The target was a Sigma-70, region 4 family protein from Planktothrix serta.

Target sequence, possibly a single domain: MWDEVESLLQPGQLAGNYRVKEPLIKASLYKNLGWAYFELDQNERAKQYLLCSIEESNDRAAPYCLLAQIQEEEGDNLGAKAAWQNCLNYDSKQSRTYKEPWVWPELEIWRVMAYAYLNRSSN

Starting nanobody, numbered sequentially rather than by an antibody scheme: QVQLVESGGGLVQSGDSLRLSCTASGRIYLFIIVGWYRQAPGKRRELVADINIFGDTNYADSVKGRFTISRDNTKDTVYLQMNSLKPEDTAVYYCNAKQFSKPRDYWGKGTQVTVSS

Folding the sequences together gives this model.
């Protein structure tokens, strides 16, 4: 599953010359790949893909919200603070995909986490 | 590794109150749901109460009106206030925390509550 996504995103040769070219599609795929590696506790690879996601589109909340969680796990509090701030700054673009009030979209959950982090301490 | 530490258990008499605490080694607000389960000897572990990150609570029918779950994010702690205790509340009480971004459950080691008649 992740190997197939990685192959679609790799620069260089694929059979048939197909490549993902749209920045927003690539950003979404990189974010999903970063999230998958985060679920596997492979934090370095997760961060690499989340940074790739941010490079393709730097104004989407989800990769920052995931990056912040990884940086907290690693004790990188300065990085985590910056990432949580960006998570909150850009959440409106991804929140538009969740319109049902009974659904708990990931951005709403991550926003609560960001708020709790940023309000707890100025460290 | 997240660690959950329960405290506040003990031996009390029927009708007494007790407050359990579950403290996370990390930040408690990283969990979408934190809750209390109990297991009496020879019985299956059962949900007692839980609270989500939005403050919504859920209770087992057997404890409604007697037990109250609450959360203090500044102390990374979830509490279970147990009033009007009965001998049938005797059990080991376990804290459980569910992550959202990873499919992970974490369990404490449990704290004994014994209610004598």
């Amino acid at each position: 599953m992740w190997d197939e996504v990685e192959s679609l995103l790799q620069p260089g040769q694929l059979a048939g010359n197909y490549r993902v070219k749209e920045p927003l599609i690539k950003a979404s795929l990189y974010k999903n790949l970063g999230w998958a590696y985060f679920e596997l506790d492979q934090n370095e690879r997760a961060k690499q893909y989340l940074l790739c996601s941010i490079e393709e589109s730097n104004d989407r909340a989800a990769p920052y919200c995931l990056l912040a969680q990884i940086q907290e796990e690693e004790g990188d509090n300065l990085g985590a603070k910056a990432a949580w701030q960006n998570c909150l700054n850009y959440d409106s673009k991804q929140s538009r995909t969740y319109k049902e009030p009974w659904v708990w979209p990931e951005l709403e959950i991550w926003r609560v986490m960001a708020y709790a982090y940023l309000n707890r301490s100025s460290n | 590794q997240v660690q959950l530490v329960e405290s506040g258990g003990g031996l009390v008499q029927s009708g007494d109150s007790l407050r359990l605490s579950c403290t996370a080694s990390g930040r408690i607000y990283l969990f979408i749901i934190v809750g209390w389960y109990r297991q009496a000897p020879g019985k299956r572990r059962e949900l007692v109460a839980d609270i989500n990150i939005f403050g919504d609570t859920n209770y087992a029918d057997s404890v409604k009106g007697r037990f109250t779950i609450s959360r203090d994010n500044t102390k990374d702690t979830v509490y279970l206030q147990m009033n009007s205790l009965k001998p049938e509340d005797t059990a080991v009480y376990y804290c459980n925390a569910k992550q959202f971004s990873k499919p992970r459950d974490y369990w404490g080691k449990g704290t004994q509550v014994t209610v004598s008649s």

Nothing here was measured; all structures and binding effects were predicted by computation.

## Round 1: I53

I53->K, in the nanobody's CDR2, ranked far worse than the starting design, which remained the reference. The isoleucine had rested against V112 on a target helix, and with lysine the complex could not be modelled reliably. A charge was probably costly on this nonpolar surface.

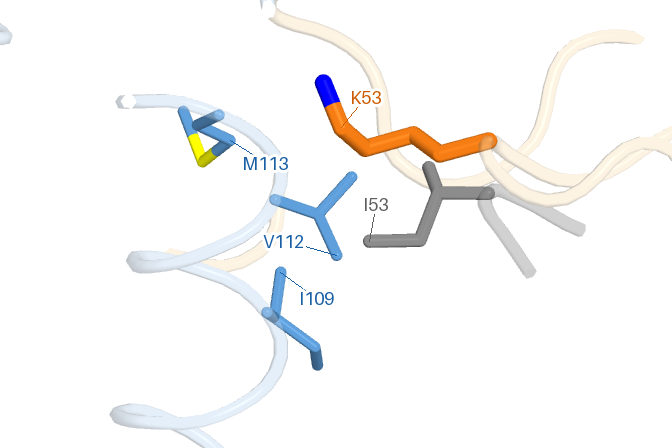
I53->K near target I109, V112 and M113, with the old side chain in gray, the new in orange and target residues in blue. These views use one predicted model apiece and draw its polar contacts as dashes; the text goes by what most predictions agree on, which may be fewer bonds.

## Round 2: R27

Predicted affinity decreased with R27->F in CDR1. Arginine had formed a salt bridge with target E72 and leaned on Y117. Phenylalanine touched both, plus target R120, but could not pair with the acid. New contacts elsewhere apparently did not make up for that, or for the lost backbone hydrogen bond between binder N73 and target R120.

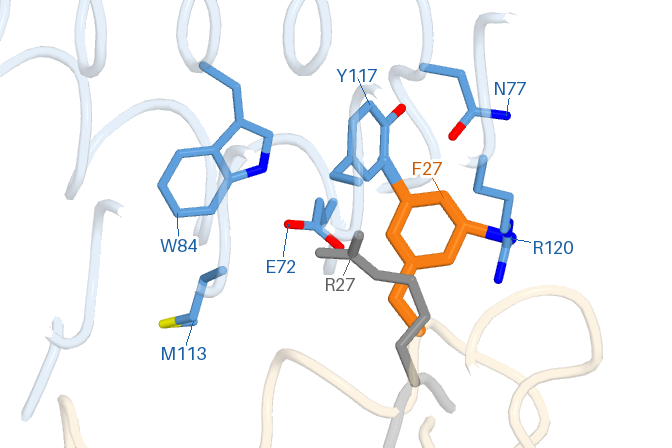
R27->F with target E72, Y117 and R120.

## Round 3: R27, I53 and S101

Together, R27->S, I53->F and S101->T, one in each CDR, ranked worse. Serine reduced the salt bridge with target E72 to a hydrogen bond. Phenylalanine reached beyond target V112 to M113 and A116, while threonine kept the hydrogen bonds at its position and added packing. Binder I32 and F54 both lost contact with target I109. No single mutation could be blamed.

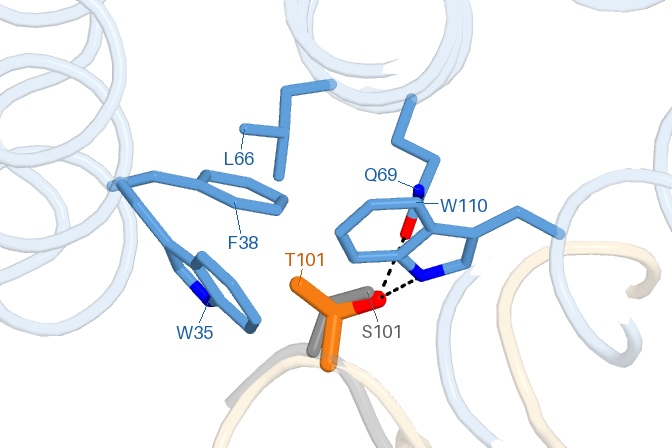
S101->T among target W35, F38, Q69 and W110.

## Round 4: R27, D56 and F100

Combining R27->I, D56->A and F100->N decreased predicted affinity sharply, leaving no trustworthy model of the complex. In the reference, binder D56 only grazed target W104, whereas R27 held a salt bridge and F100, in CDR3, lay against target E106, I109 and W110. The latter two losses seemed the likelier causes.

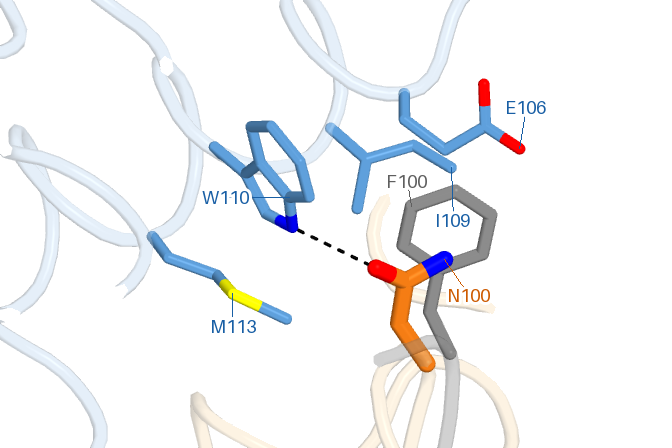
F100->N with target E106, I109 and W110.

## Round 5: F54

F54->Y in CDR2 left the ranking essentially unchanged and was not kept. Phenylalanine had touched target W104, I109 and V112; tyrosine retained only V112, while binder Q99 gained a hydrogen bond to target E73. Either these changes offset each other or the lost packing mattered little.

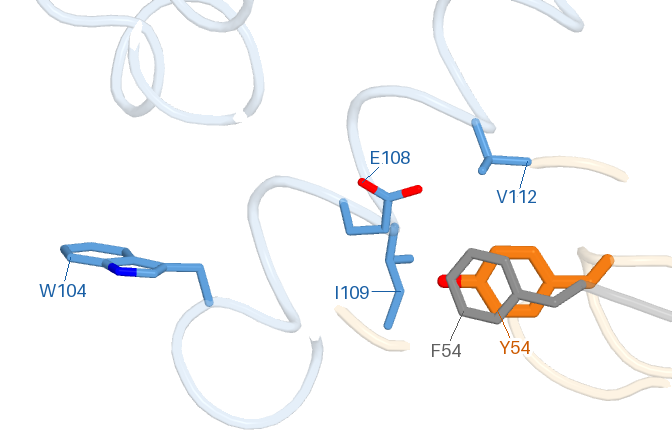
F54->Y near target W104, I109 and V112.

## Round 6: F100, S101 and K102

The CDR3 mutations F100->L, S101->Y and K102->F ranked far worse, and the nanobody's placement became uncertain. Serine had hydrogen-bonded to target Q69 and W110 in a spot where tyrosine may not fit. Lysine had formed salt bridges with target D41 and E73, which phenylalanine cannot make. Any of the three mutations could have contributed.

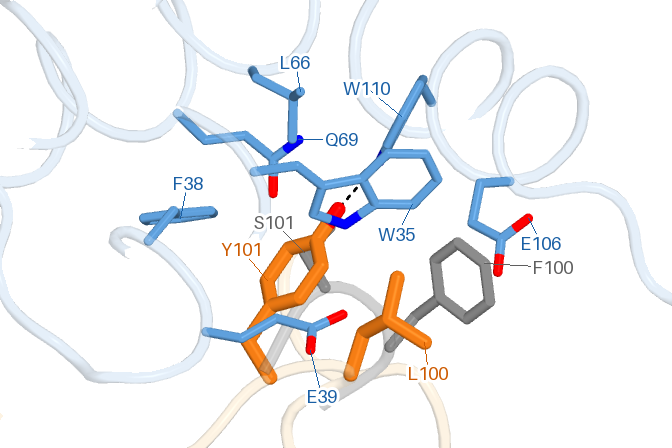
S101->Y and F100->L with target W35, F38, Q69, E106 and W110.

## Round 7: F100

On its own, F100->L caused a large decrease in predicted affinity. Again, no convincing complex emerged. Since leucine is also hydrophobic, the patch formed by target E106, I109 and W110 appeared to need the broad, flat face of an aromatic ring.

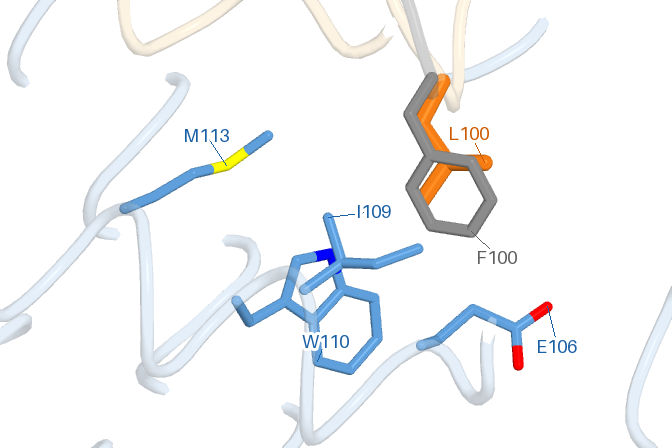
F100->L beside target E106, I109, W110 and M113.

## Round 8: Y29

With Y29->W in CDR1, the design ranked worse. Tyrosine had covered target M113, A116 and Y117. The larger ring gave up M113, reached target R120 and hydrogen-bonded to target E72. Losing the methionine contact was not an obvious explanation, given those gains.

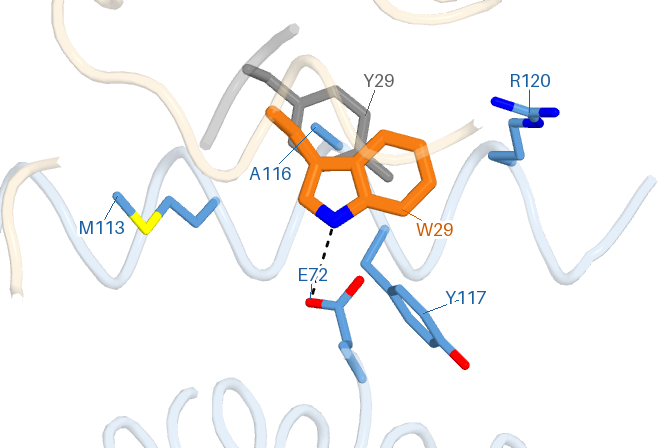
Y29->W with target E72, M113, A116, Y117 and R120.

## Round 9: Y29

Y29->E increased predicted affinity, and this design became the reference. Glutamate stayed against target A116 and exchanged the packing on M113 and Y117 for a salt bridge with R120. Binder R27 also gained a hydrogen bond to the backbone of target M113. Taken with the tryptophan result, this suggested that complementary charge mattered more here than aromatic surface.

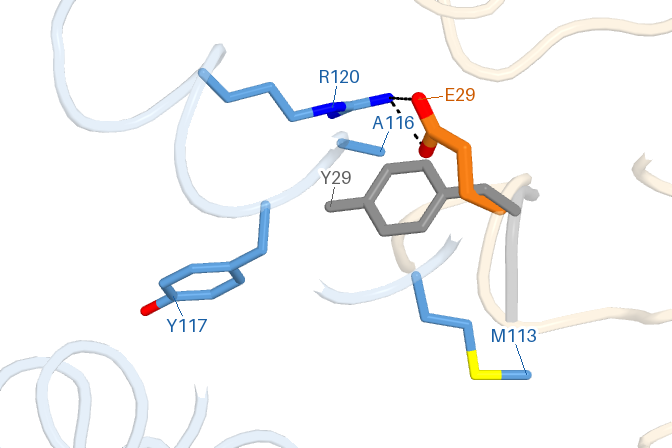
Y29->E with target M113, A116, Y117 and R120.

## Round 10: I32

The CDR1 mutation I32->L ranked about level with the new reference and was not adopted. Both isomers packed against target I109, so this hydrophobic contact seemed indifferent to where the side chain branched.

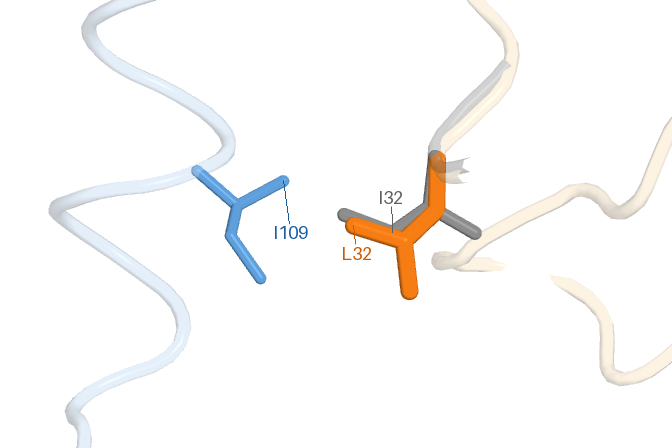
I32->L beside target I109.

## Round 11: L30, Q99 and S101

L30->I in CDR1, with Q99->H and S101->T in CDR3, ranked better, and all three were carried forward. Threonine preserved the backbone hydrogen bond with target W35, the hydrogen bonds to Q69 and W110, and the contact with F38. With its extra methyl group, it also packed against W35, Q69 and W110.

Binder I30 only brushed target E72, where leucine had packed, and position 99 stayed peripheral. A snugger threonine was a plausible explanation, but that mutation was never tested alone and had also been in the combination that ranked worse in round 3.

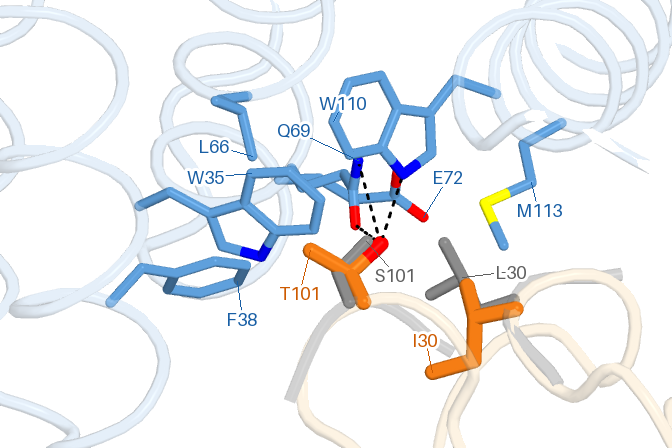
S101->T and L30->I with target W35, F38, Q69, E72 and W110.

## Round 12: P103

Predicted affinity increased with P103->S in CDR3, which joined the reference. Proline had rested on target E39, whereas serine made no lasting contact. Binder F54 also lost its packing on target I109, and binder K102 its packing on E39. The contacts therefore did not explain the gain; removing proline's backbone constraint may have let the loop settle more comfortably.

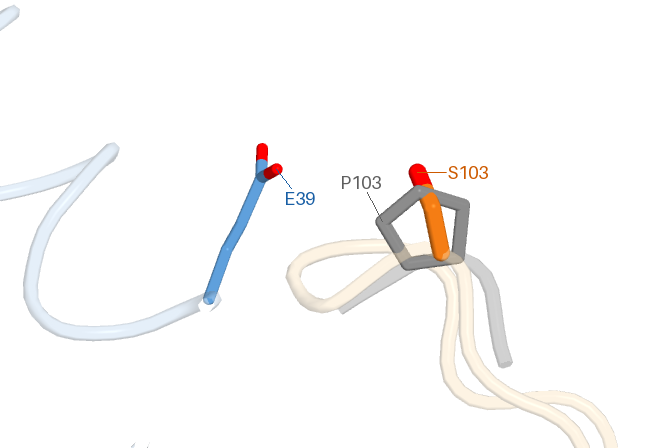
P103->S near target E39.

## Round 13: N52

N52->T in CDR2 made no appreciable difference to the ranking, so asparagine stayed. Neither side chain engaged the target consistently, which fitted a neutral exchange of small polar residues.

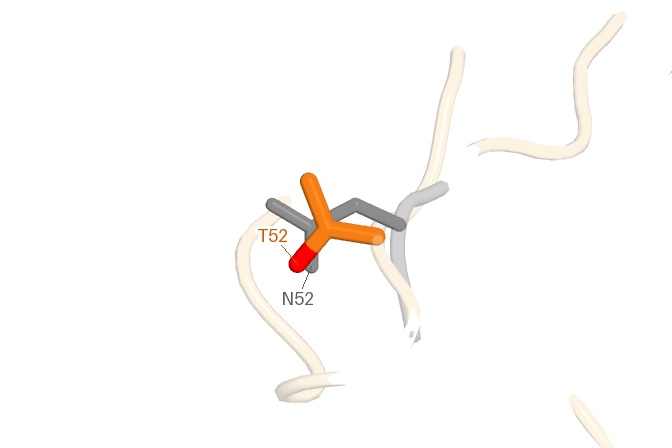
N52->T, with no target residue near enough to be drawn.

## Round 14: R104

R104->N in CDR3 ranked far worse. Arginine had formed a salt bridge with target D41 and a hydrogen bond to the backbone of E39. The shorter, neutral asparagine lost both and scarcely reached E39. Binder F54 regained target I109, apparently a poor substitute for that polar anchor.

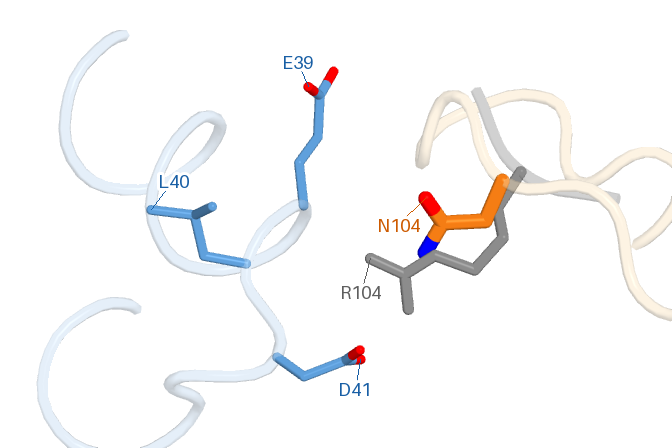
R104->N with target E39, L40 and D41.

## Round 15: R27, E29 and F100

After R27->Q, E29->G and F100->S, predicted affinity decreased steeply, and no dependable binding arrangement was found. The set removed the charges that paired with target E72 and R120, along with the ring that lay on target I109 and W110. Their separate costs could not be resolved.

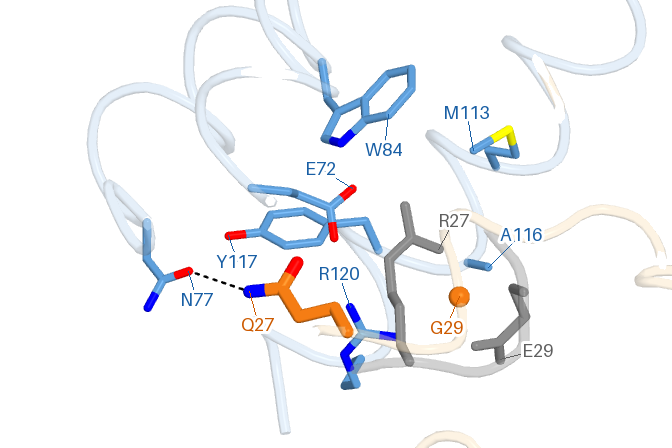
R27->Q and E29->G with target E72, M113, Y117 and R120.

## Round 16: I53

The design carrying I53->W ranked worse. Like isoleucine, tryptophan packed only on target V112. Binder F100 picked up target M113, but binder I32 lost target I109, as it had in the combination containing I53->F. The extra bulk may have disturbed neighboring packing.

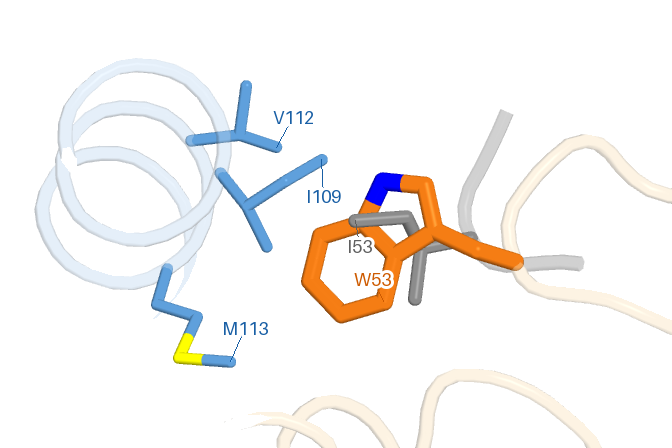
I53->W near target I109, V112 and M113.

## Round 17: I32, F54 and K102

I32->K, F54->I and K102->Y together ranked far worse, and the nanobody could not be placed with confidence. The mutations put a charge where isoleucine had met target I109, removed the ring touching target W104, and took away the lysine pairing with target D41 and E73. Each was a plausible liability, though none was isolated.

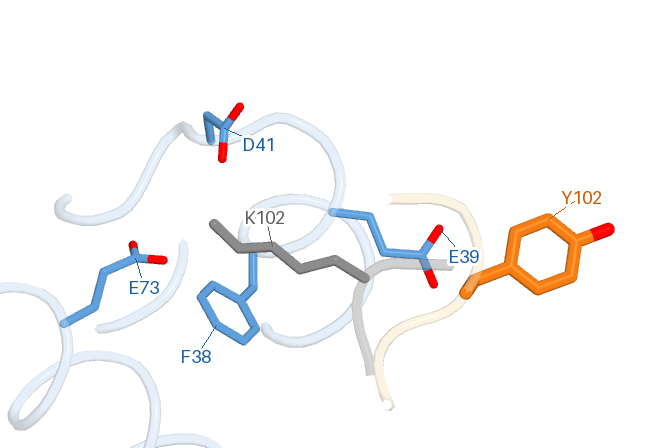
K102->Y, laid onto the earlier design's pose, with target F38, E39, D41 and E73.

## The final design

The best design was the reference from round 12, carrying Y29->E, L30->I, Q99->H, S101->T and P103->S. It ranked far better than the start, and its interface was predicted with confidence.

Final sequence: QVQLVESGGGLVQSGDSLRLSCTASGRIEIFIIVGWYRQAPGKRRELVADINIFGDTNYADSVKGRFTISRDNTKDTVYLQMNSLKPEDTAVYYCNAKHFTKSRDYWGKGTQVTVSS

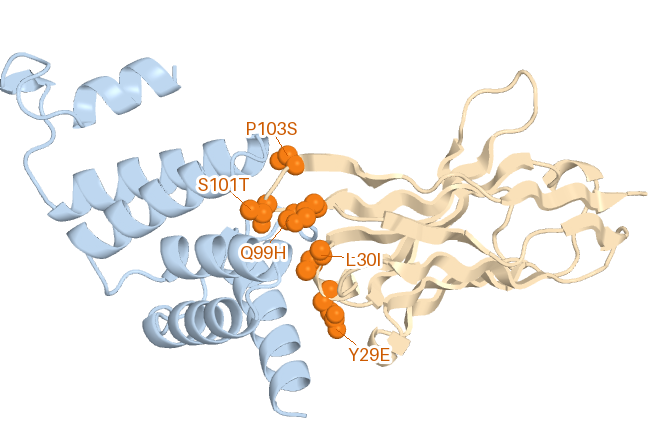
The whole final complex, with the target in pale blue, the binder in pale orange and side chains that differ from the start as orange spheres.

## What this target wants from a binder

The predictions favored a hydrophobic center flanked by complementary charges. At the center, binder F100 lay on target E106, I109 and W110, and even leucine could not replace it. Medium-sized aliphatic residues at binder positions 32 and 53 suited target I109 and V112, while position 54 accepted phenylalanine or tyrosine. At position 101, a small hydroxyl-bearing residue, threonine in the best design, hydrogen-bonded to target Q69 and W110.

On one flank, binder R27 paired with target E72, and binder E29 and framework D76 paired with target R120. On the other, binder K102 and R104 met target D41, with K102 also reaching target E73. Between those two basic residues, serine was favored over proline.

The predictions argued against removing the positive charge at binder position 27 or 104, losing the ring at 100, placing lysine at 53, or putting tryptophan at 29 or 53. Extra contacts alone were a poor guide to predicted affinity; matching the local charge and shape appeared to matter more.